# Designing a Minibinder Against a Phasin Domain-Containing Protein

Our target is a phasin domain-containing protein from Rhizobacter sp. Root1221.

Target sequence: MGMSVLDALYNTVHDFDGGAEALAPRIGKRGTSLCHEVRPPAGSNAKAGLVDALKIMEISRDFRTLHAMNAQLGFMALQLPQLDVAHEDTMGHLAHVAKEFSDVLQVVAVGAADRVITDTELSDLHRQWGELMAAGQALLSNFAAKNAEGKRVHPMEVRHAA

Starting binder: DESPFGLSDEDLEQFIQILYNELAELAEATGLPELQKLARQFRRVMQDPDLDPAEKIQKLIQLFNDFANQ

Computed backbone of the complex, before any changes:
């Protein structure tokens, strides 16, 4: 069974270096309040807030909560390319895209051999899928950057169809 | 530990189709001949009636590894 959204947030909070005590003040909360929100004790009305979950993901750079939400809803997350990947040459981006396709296939290959996928393998598949989509976006951003550079260097020689 | 889920041939074929669609979309968006060729090679594997889905996946891994290492 896949990780629930609240369990993913609980794990992010407690896997953070220094745990809830280190993380909570950064979002304006006490550590005990955050602990109760991500795993309410019996009789508690504590609830994890959506805006706080966003801040926790931003601070920790741990996106298990996002992936759990997407998996439950039938979506996936795409991490946008970082600026420095837009400056690699086109062949480097193509090789990276091909490697990410291979990586996604390799995660499924274990399950394809025995016709079973574990919860861990499914979670890994969602993560690898995100990396594949990011590599594709980095390739598209590389094209956009090279097109813009061509226009800046040779503005009089650039012809537009319309 | 939760029970693992069974994967049918249909599930694996659907996954392969989804991957093909993403590659084809990249090939179309970029117009790159290298991706267009890779998409045609992917399609040939995907449509091969002599391969079961696990065999298709292994061939596709090799296809992408060969491309990435050239």
């Amino acid at each position: 069974m896949g990780m629930s959204v609240l369990d993913a947030l609980y794990n992010t909070v407690h896997d953070f270096d220094g745990g809830a005590e280190a993380l909570a003040p950064r979002i304006g909360k006490r550590g005990t309040s955050l602990c109760h929100e991500v795993r309410p004790p019996a009789g508690s009305n504590a609830k994890a807030g959506l805006v706080d979950a966003l801040k926790i993901m931003e601070i920790s750079r741990d996106f298990r909560t996002l992936h759990a939400m997407n998996a439950q809803l039938g979506f996936m997350a795409l991490q946008l390319p970082q600026l420095d990947v837009a400056h690699e040459d086109t062949m480097g981006h193509l090789a990276h895209v091909a490697k990410e396709f291979s990586d996604v296939l390799q995660v499924v290959a274990v399950g394809a051999a025995d016709r079973v996928i574990t919860d861990t393998e499914l979670s890994d598949l969602h993560r690898q899928w995100g990396e594949l989509m990011a590599a594709g976006q980095a390739l598209l951003s590389n094209f956009a950057a090279k097109n813009a550079e061509g226009k800046r260097v040779h503005p009089m020689e650039v012809r537009h169809a319309a | 530990d939760e029970s693992p889920f069974g994967l049918s041939d249909e599930d694996l074929e659907q996954f392969i189709q989804i991957l093909y669609n993403e590659l084809a979309e990249l090939a179309e968006a970029t117009g790159l001949p290298e991706l267009q060729k890779l998409a045609r090679q992917f399609r040939r594997v995907m449509q091969d009636p002599d391969l079961d889905p696990a065999e298709k996946i292994q061939k596709l891994i090799q296809l992408f590894n060969d491309f990435a290492n050239q």

Everything I describe, structures and effects alike, is computed: predicted complexes judged at their interface, with nothing measured.

## The N-terminal loop and helix 3

The first variant makes three substitutions in the parent: proline 4 to glutamate in the N-terminal loop, leucine 23 to threonine in helix 1, and isoleucine 61 to phenylalanine in helix 3. Together they are predicted to compromise affinity for the target, by a large margin. In the parent, Pro4 rests on the target's Val116, Leu23 on its Phe101, and Ile61 on its Leu105 and Gln106. The variant's binding pose is too uncertain to read new contacts. Threonine is smaller and more polar than leucine, which may cost grip on Phe101, but the three changes can't be separated.

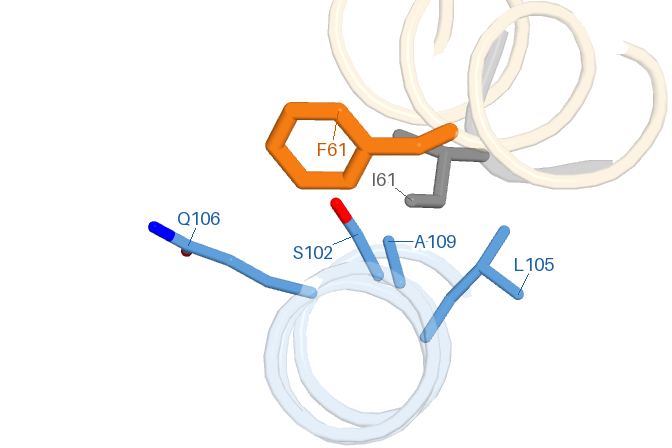
Isoleucine 61 to phenylalanine, with the old side chain in gray, the new one in orange and the target's Ser102, Leu105, Gln106 and Ala109 in blue. Dashes in these pictures mark polar contacts in a single prediction; a bond that most other predictions lack is treated as absent in the text.

Next, two neighbors in helix 3: leucine 60 to valine and isoleucine 61 to valine. When both are introduced into the parent, predicted binding is greatly weakened. Both parent side chains lie against the target's Leu105, and Ile61 also reaches Gln106. The model doesn't settle on a placement for the valines. Each substitution trims a nonpolar side chain, so a thinner contact around Leu105 is a reasonable inference.

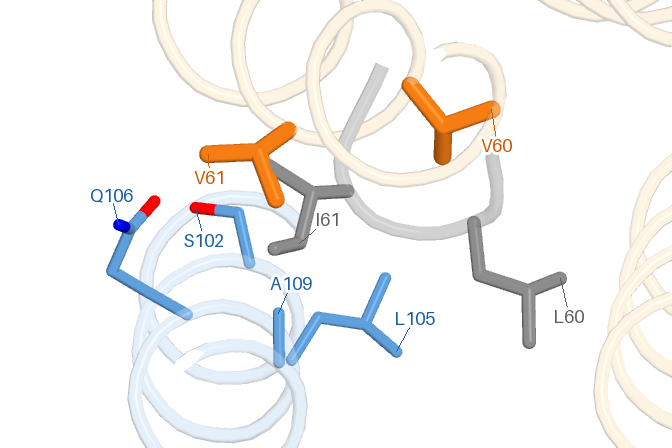
Leucine 60 to valine and isoleucine 61 to valine, near the target's Ser102, Leu105, Gln106 and Ala109.

Now glutamate 2 to leucine in the N-terminal loop, leucine 32 to glycine in the loop after helix 1, and asparagine 65 to lysine in helix 3. What happens to binding with this trio is that it is predicted to go down sharply. Glu2 only grazes the target's Asp119, while Leu32 nestles among Thr90, Leu94 and Phe143, and Asn65 hydrogen-bonds to Ser102. None of the replacements can be located reliably. Lysine is longer than asparagine and charged, so it may not preserve that hydrogen bond.

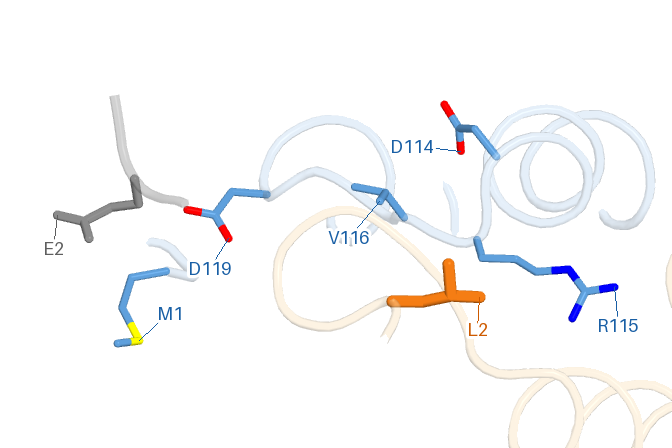
Glutamate 2 to leucine, with the variant laid onto the earlier design's pose, near the target's Met1, Asp114, Arg115, Val116 and Asp119.

The next variant takes proline 4 to tryptophan in the loop, leucine 12 to isoleucine in helix 1, and phenylalanine 64 to isoleucine in helix 3. The set is predicted to compromise affinity badly. In the parent, Pro4 meets the target's Val116, Leu12 covers Ala112 and Arg115, and Phe64 sits against Ala98, Phe101, Ser102 and Leu105. The new arrangement is unresolved. Isoleucine is smaller than phenylalanine and has no ring, so it probably fills the site at 64 less well.

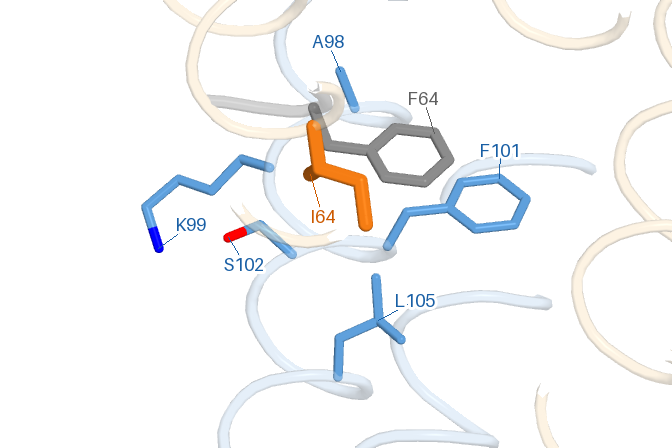
Phenylalanine 64 to isoleucine, with the variant laid onto the earlier design's pose, near the target's Ala98, Lys99, Phe101, Ser102 and Leu105.

## The 32 loop, Phe64 and the face of helix 1

Here we pair leucine 32 to serine, in the loop after helix 1, with phenylalanine 64 to methionine in helix 3. When they are introduced into the parent, binding is predicted to be much weaker. Leu32 had the target's Thr90, Leu94 and Phe143 for neighbors; Phe64 had Ala98, Phe101, Ser102 and Leu105. We have no trustworthy pose for either newcomer. Methionine is nonpolar but lacks an aromatic ring, which may matter beside Phe101.

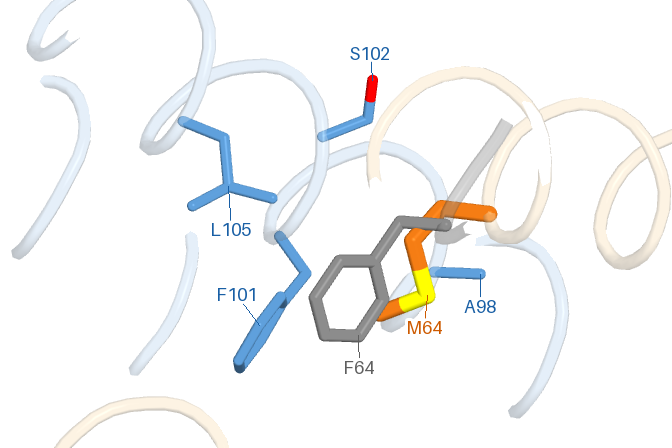
Phenylalanine 64 to methionine, near the target's Ala98, Phe101, Ser102 and Leu105.

Moving along helix 1, we have leucine 19 to lysine and glutamate 22 to arginine, with alanine 54 to glycine in helix 3. What happens to binding is that it is predicted to go down, again by a lot. Leu19 touches the target's Phe101, Val104, Leu105 and Trp129; Glu22 lies on Trp129 and Met133; Ala54 meets Ala112. The model is unsure where the altered binder sits. Lysine would bring a positive charge to a largely nonpolar patch, a likely but unproven source of trouble.

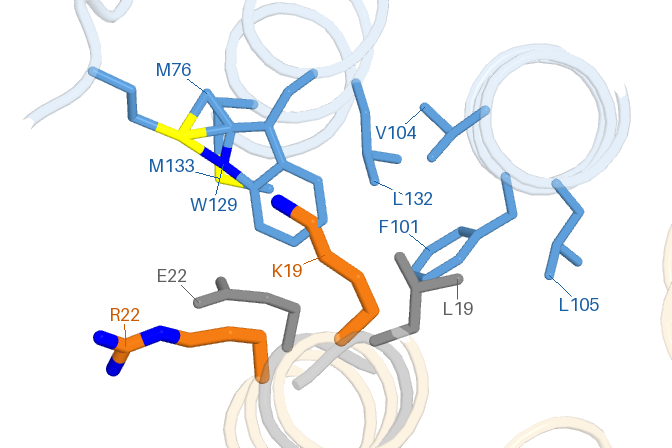
Leucine 19 to lysine and glutamate 22 to arginine, with the variant laid onto the earlier design's pose, near the target's Met76, Phe101, Val104, Leu105, Trp129, Leu132 and Met133.

This variant combines phenylalanine 5 to arginine in the N-terminal loop with leucine 19 to aspartate and leucine 23 to asparagine in helix 1. It is predicted to compromise affinity severely. Phe5 contacts the target's Ile117 and shares a backbone-to-backbone hydrogen bond with it. Leu19 covers Phe101, Val104, Leu105 and Trp129, and Leu23 also leans on Phe101. The replacements have no dependable positions. Aspartate's negative charge seems ill suited to the nonpolar surface under position 19.

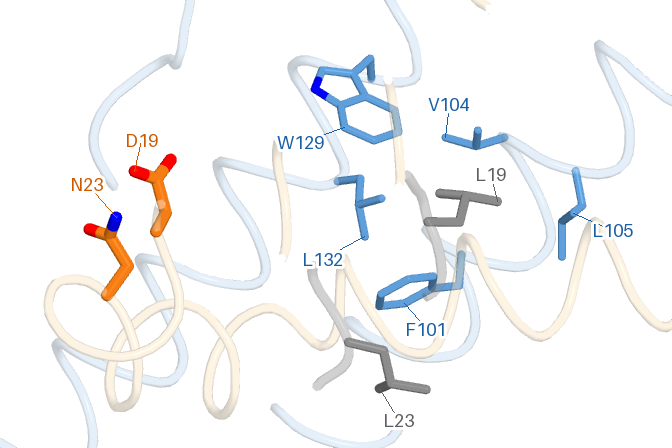
Leucine 19 to aspartate and leucine 23 to asparagine, with the variant laid onto the earlier design's pose, near the target's Phe101, Val104, Leu105, Trp129 and Leu132.

Consider phenylalanine 15 to serine in helix 1, glutamate 34 to tyrosine in helix 2, and phenylalanine 64 to valine in helix 3. With all three in the parent, predicted binding is weakened greatly. Phe15 sits on the target's Val104, Val108 and Leu125, Glu34 lightly brushes Met91 and Leu94, and Phe64 covers Ala98, Phe101, Ser102 and Leu105. Again, the new contacts can't be read. Serine is small and polar, so it likely leaves the nonpolar site at 15 poorly filled.

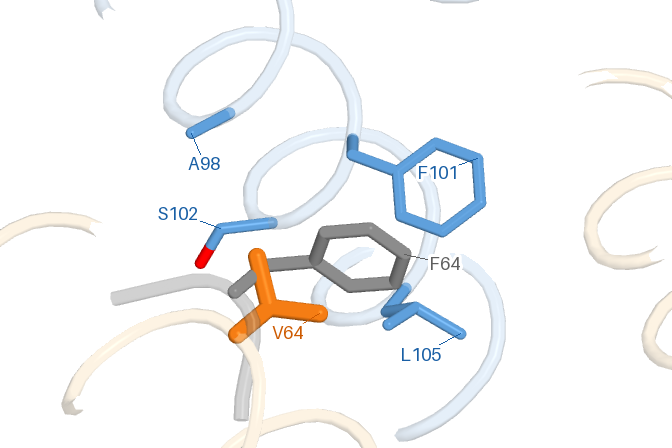
Phenylalanine 64 to valine, near the target's Ala98, Phe101, Ser102 and Leu105.

## The loop at Arg115 and the length of helix 1

Two substitutions fall in the N-terminal loop: phenylalanine 5 to asparagine and serine 8 to threonine. What happens to binding with this pair is that it is predicted to go up, a plain improvement. Yet Phe5's contact and backbone hydrogen bond with the target's Ile117 disappear, and Asn5 gains no steady partner. Thr8 grazes Arg115 much as Ser8 did, and Pro4 loses Val116. The contacts don't explain the gain. Asn5 and Thr8 are carried forward together in the new parent.

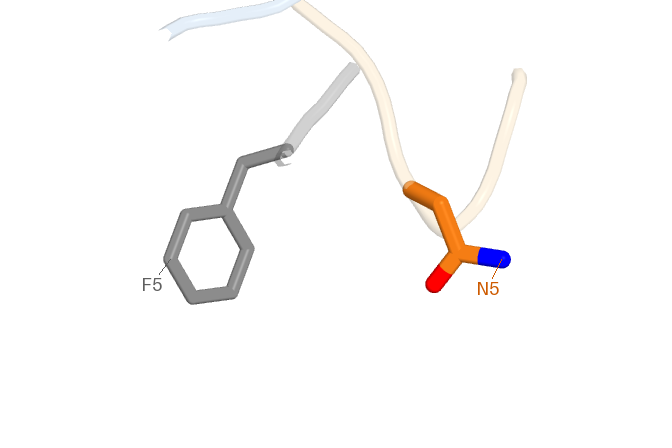
Phenylalanine 5 to asparagine, with the old binder laid onto the new pose and no target residue close enough to be drawn.

From that parent, we change leucine 7 to alanine in the loop, and leucine 26 to glutamate and alanine 29 to lysine toward the end of helix 1. These are predicted to compromise affinity heavily. Leu7 touches the target's Gly111, Arg115 and Ile117, with backbone hydrogen bonding to Arg115. Leu26 covers Val97, Gly136, Leu139 and Leu140, and Ala29 just reaches Leu140. The variant has no reliable pose. Glutamate 26 would set a negative charge against that nonpolar group, a plausible cost.

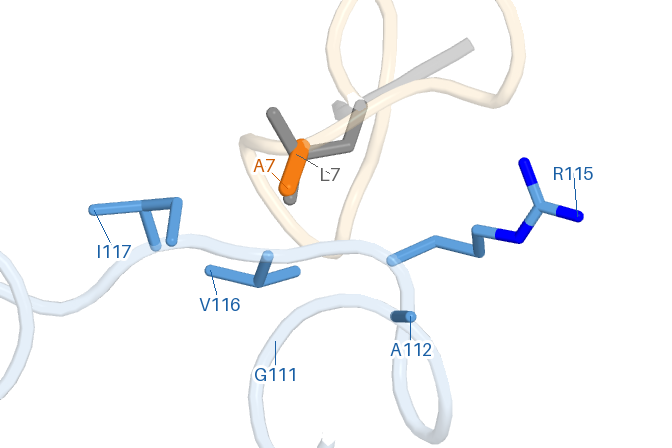
Leucine 7 to alanine, with the variant laid onto the earlier design's pose, near the target's Gly111, Ala112, Arg115, Val116 and Ile117.

Three aromatic replacements come next: leucine 12 to phenylalanine and leucine 19 to tyrosine in helix 1, and phenylalanine 64 to tyrosine in helix 3. When they enter the parent, binding is predicted to be far weaker. Leu12 meets the target's Ala112 and Arg115; Leu19 meets Phe101, Leu105 and Trp129; Phe64 meets Ala98, Phe101, Ser102 and Leu105. Their new surroundings remain undefined. Every replacement is larger than the original, so crowding is one possible reading.

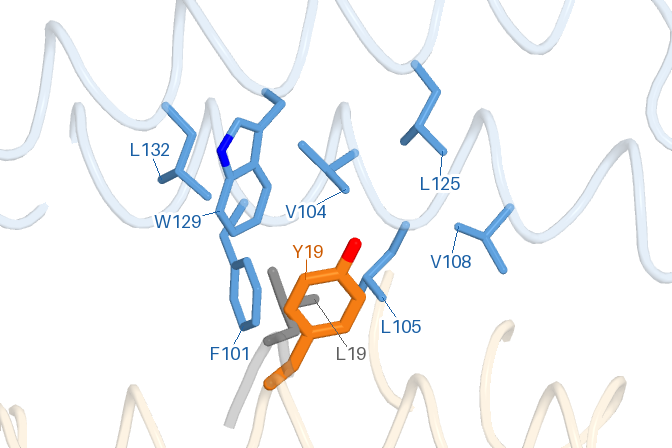
Leucine 19 to tyrosine, near the target's Phe101, Val104, Leu105, Val108, Leu125, Trp129 and Leu132.

Now leucine 23 to lysine in helix 1, asparagine 65 to methionine in helix 3, and glutamine 70 to leucine at the C-terminus. What happens to binding is that it is predicted to drop steeply. Leu23 lies on the target's Phe101 and Asn65 hydrogen-bonds to Ser102, while Gln70 has no steady contact to lose. No new interface can be assigned. Methionine lacks asparagine's amide, so the bond to Ser102 is probably lost.

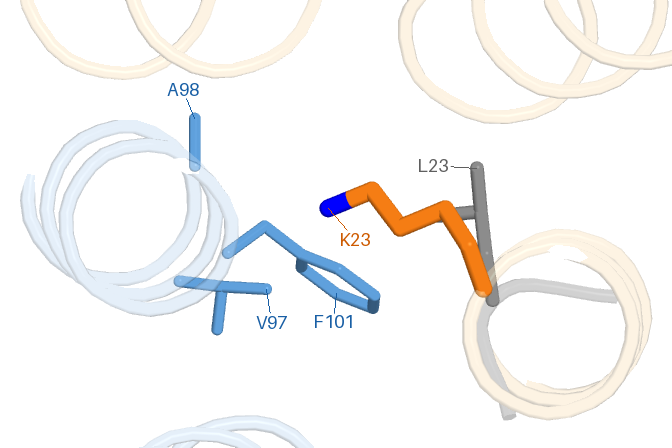
Leucine 23 to lysine, with the variant laid onto the earlier design's pose, near the target's Val97, Ala98 and Phe101.

The next set is leucine 7 to methionine in the loop, with leucine 23 to alanine and alanine 29 to glycine in helix 1. It is predicted to compromise affinity strongly. Leu7 had the target's Gly111, Arg115 and Ile117, Leu23 had Phe101, and Ala29 barely reached Leu140. What replaces those contacts is unclear. Alanine is much smaller than leucine, which may leave Phe101 less covered.

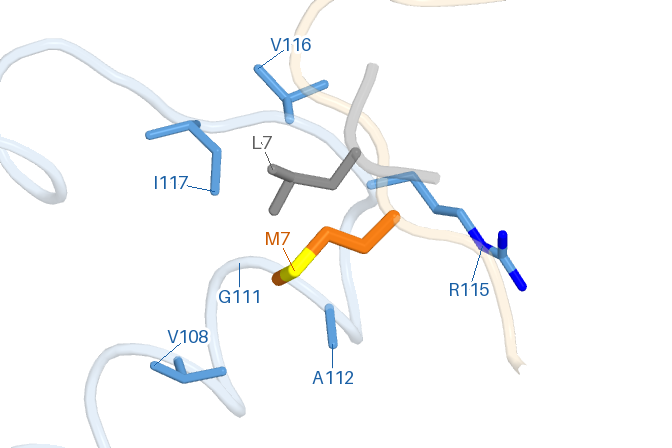
Leucine 7 to methionine, near the target's Val108, Gly111, Ala112, Arg115, Val116 and Ile117.

Here leucine 7 to serine in the loop joins leucine 60 to phenylalanine in helix 3. Introduced into the parent, they are predicted to weaken binding greatly. Leu7 contacts the target's Gly111, Arg115 and Ile117, and Leu60 contacts Leu105. The prediction gives no firm position for either replacement. Serine is smaller and more polar than leucine, so it may cover the loop site less well.

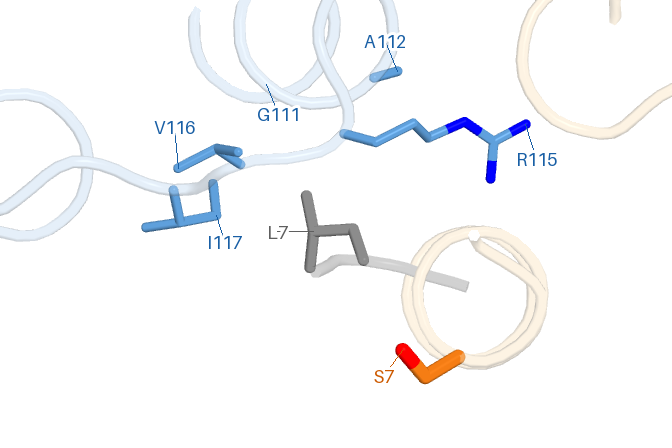
Leucine 7 to serine, with the variant laid onto the earlier design's pose, near the target's Gly111, Ala112, Arg115, Val116 and Ile117.

## Around Trp129, Met133 and Arg115

We now take proline 4 to alanine in the loop, leucine 19 to alanine in helix 1, and leucine 32 to serine in the loop after it. What happens to binding is that it is predicted to stay about where it was, so the parent stands. Ala19 only skims the target's Phe101 and Trp129, and Ser32 only skims Leu94. Leu60 loses Leu105. Position 4 has no steady contact before or after. Phe15 gains Trp129, which may offset some of the loss.

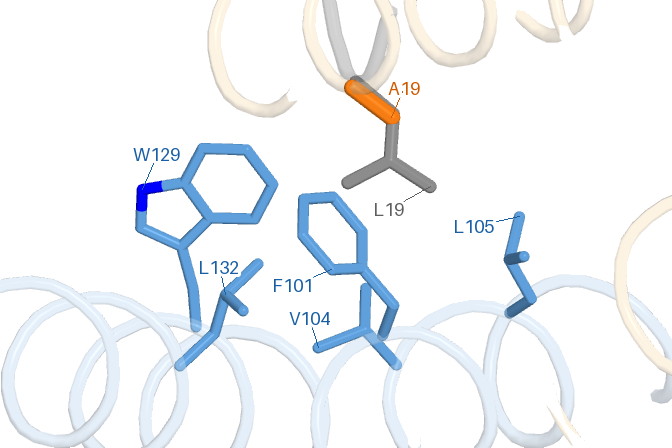
Leucine 19 to alanine, near the target's Phe101, Val104, Leu105, Trp129 and Leu132.

This variant changes glycine 6 to isoleucine and leucine 7 to isoleucine in the loop, and glutamate 22 to tyrosine in helix 1. Together they are predicted to boost affinity, plainly. Glu22 touched the target's Trp129 and Met133; Tyr22 contacts Phe101, Leu132 and Met133, and its side chain hydrogen-bonds to Met133's backbone. Ile7 keeps Gly111 and a backbone-to-backbone hydrogen bond with Arg115 but loses Ile117. Ile6 stays peripheral. Asn5, already present, now hydrogen-bonds to Ile117's backbone and to Asp119. Tyrosine's ring and hydroxyl plausibly suit this mixed site, though the credit is shared. All three substitutions join the parent.

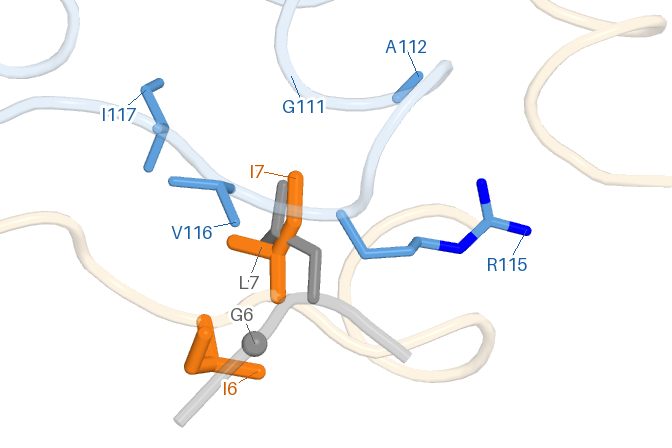
Glycine 6 to isoleucine and leucine 7 to isoleucine, near the target's Gly111, Ala112, Arg115, Val116 and Ile117.

Next come proline 4 to serine in the loop, leucine 35 to isoleucine in helix 2, and phenylalanine 64 to tryptophan in helix 3. With these in the parent, predicted binding is much weaker, although this time there are contacts to read. Ile35 keeps the target's Leu94. Trp64 keeps Ala98, Phe101 and Ser102 but loses Leu105. Ser4 loses its light touches on Val116, Ile117 and Thr118. Elsewhere, Asn5 loses Asp119, Leu32 loses Thr90 and Ile57 loses Leu105. Tryptophan's extra bulk may disturb the fit.

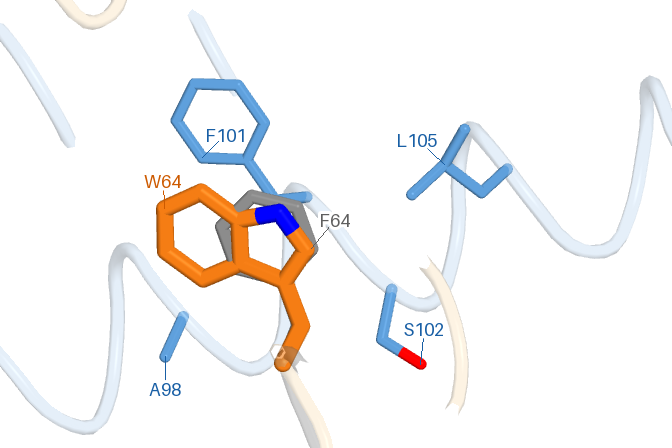
Phenylalanine 64 to tryptophan, near the target's Ala98, Phe101, Ser102 and Leu105.

Finally, isoleucine 7 to histidine in the loop, leucine 23 to tyrosine in helix 1, and leucine 32 to isoleucine in the loop after it. What happens to binding is that it is predicted to go down, by a wide margin. His7 still touches the target's Arg115 but loses Gly111 and the backbone hydrogen bond. Tyr23 keeps Phe101; Ile32 keeps Leu94 and trades Thr90 for Phe143. Asn5 loses its hydrogen bonds to Ile117 and Asp119. Histidine is more polar than isoleucine, perhaps a poorer match for this loop site.

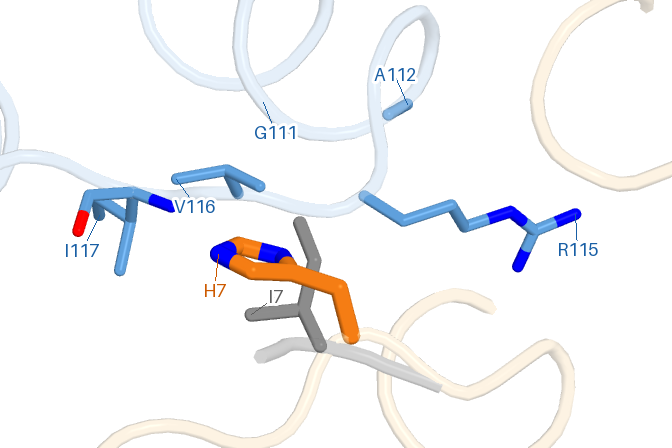
Isoleucine 7 to histidine, near the target's Gly111, Ala112, Arg115, Val116 and Ile117.

The overall best is therefore the parent carrying Asn5, Ile6, Ile7, Thr8 and Tyr22, predicted to bind better than the starting design.

Final binder: DESPNIITDEDLEQFIQILYNYLAELAEATGLPELQKLARQFRRVMQDPDLDPAEKIQKLIQLFNDFANQ

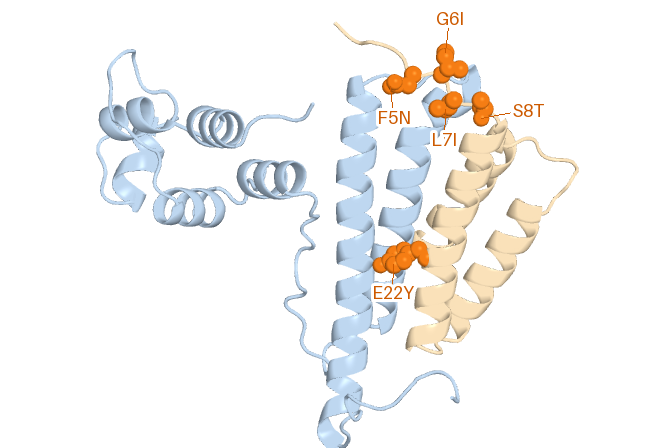
The whole final complex, with the target in pale blue, the binder in pale orange and the side chains that differ from the start as orange spheres.

## What this target wants from a binder

The predictions favor a nonpolar core with a few well-placed polar contacts. In helix 3, they favor phenylalanine at 64 against the target's Ala98, Phe101, Ser102 and Leu105: isoleucine, methionine, valine, tyrosine and tryptophan all appear in much weaker variants, though always with other changes. Leu60 and Ile61 are best left full-sized around Leu105, since trimming both to valine is costly. Asn65 seems worth keeping for Ser102.

In helix 1, leucine at 23 is the safest choice against Phe101, as none of its five replacements appears in a successful variant. Position 19 is more forgiving: alanine is tolerated in one combination, while lysine, aspartate and tyrosine all occur in poor ones. Avoiding charge there is sensible, if not proven. Tyrosine at 22 is favored near Phe101, Leu132 and Met133.

In the N-terminal loop, isoleucine at 7 and asparagine at 5 belong to the best design, with backbone hydrogen bonds to Arg115 and Ile117. Alanine, methionine, serine and histidine at 7 all accompany large losses. Because nearly everything was changed in groups, these are preferences to test one at a time, not settled rules.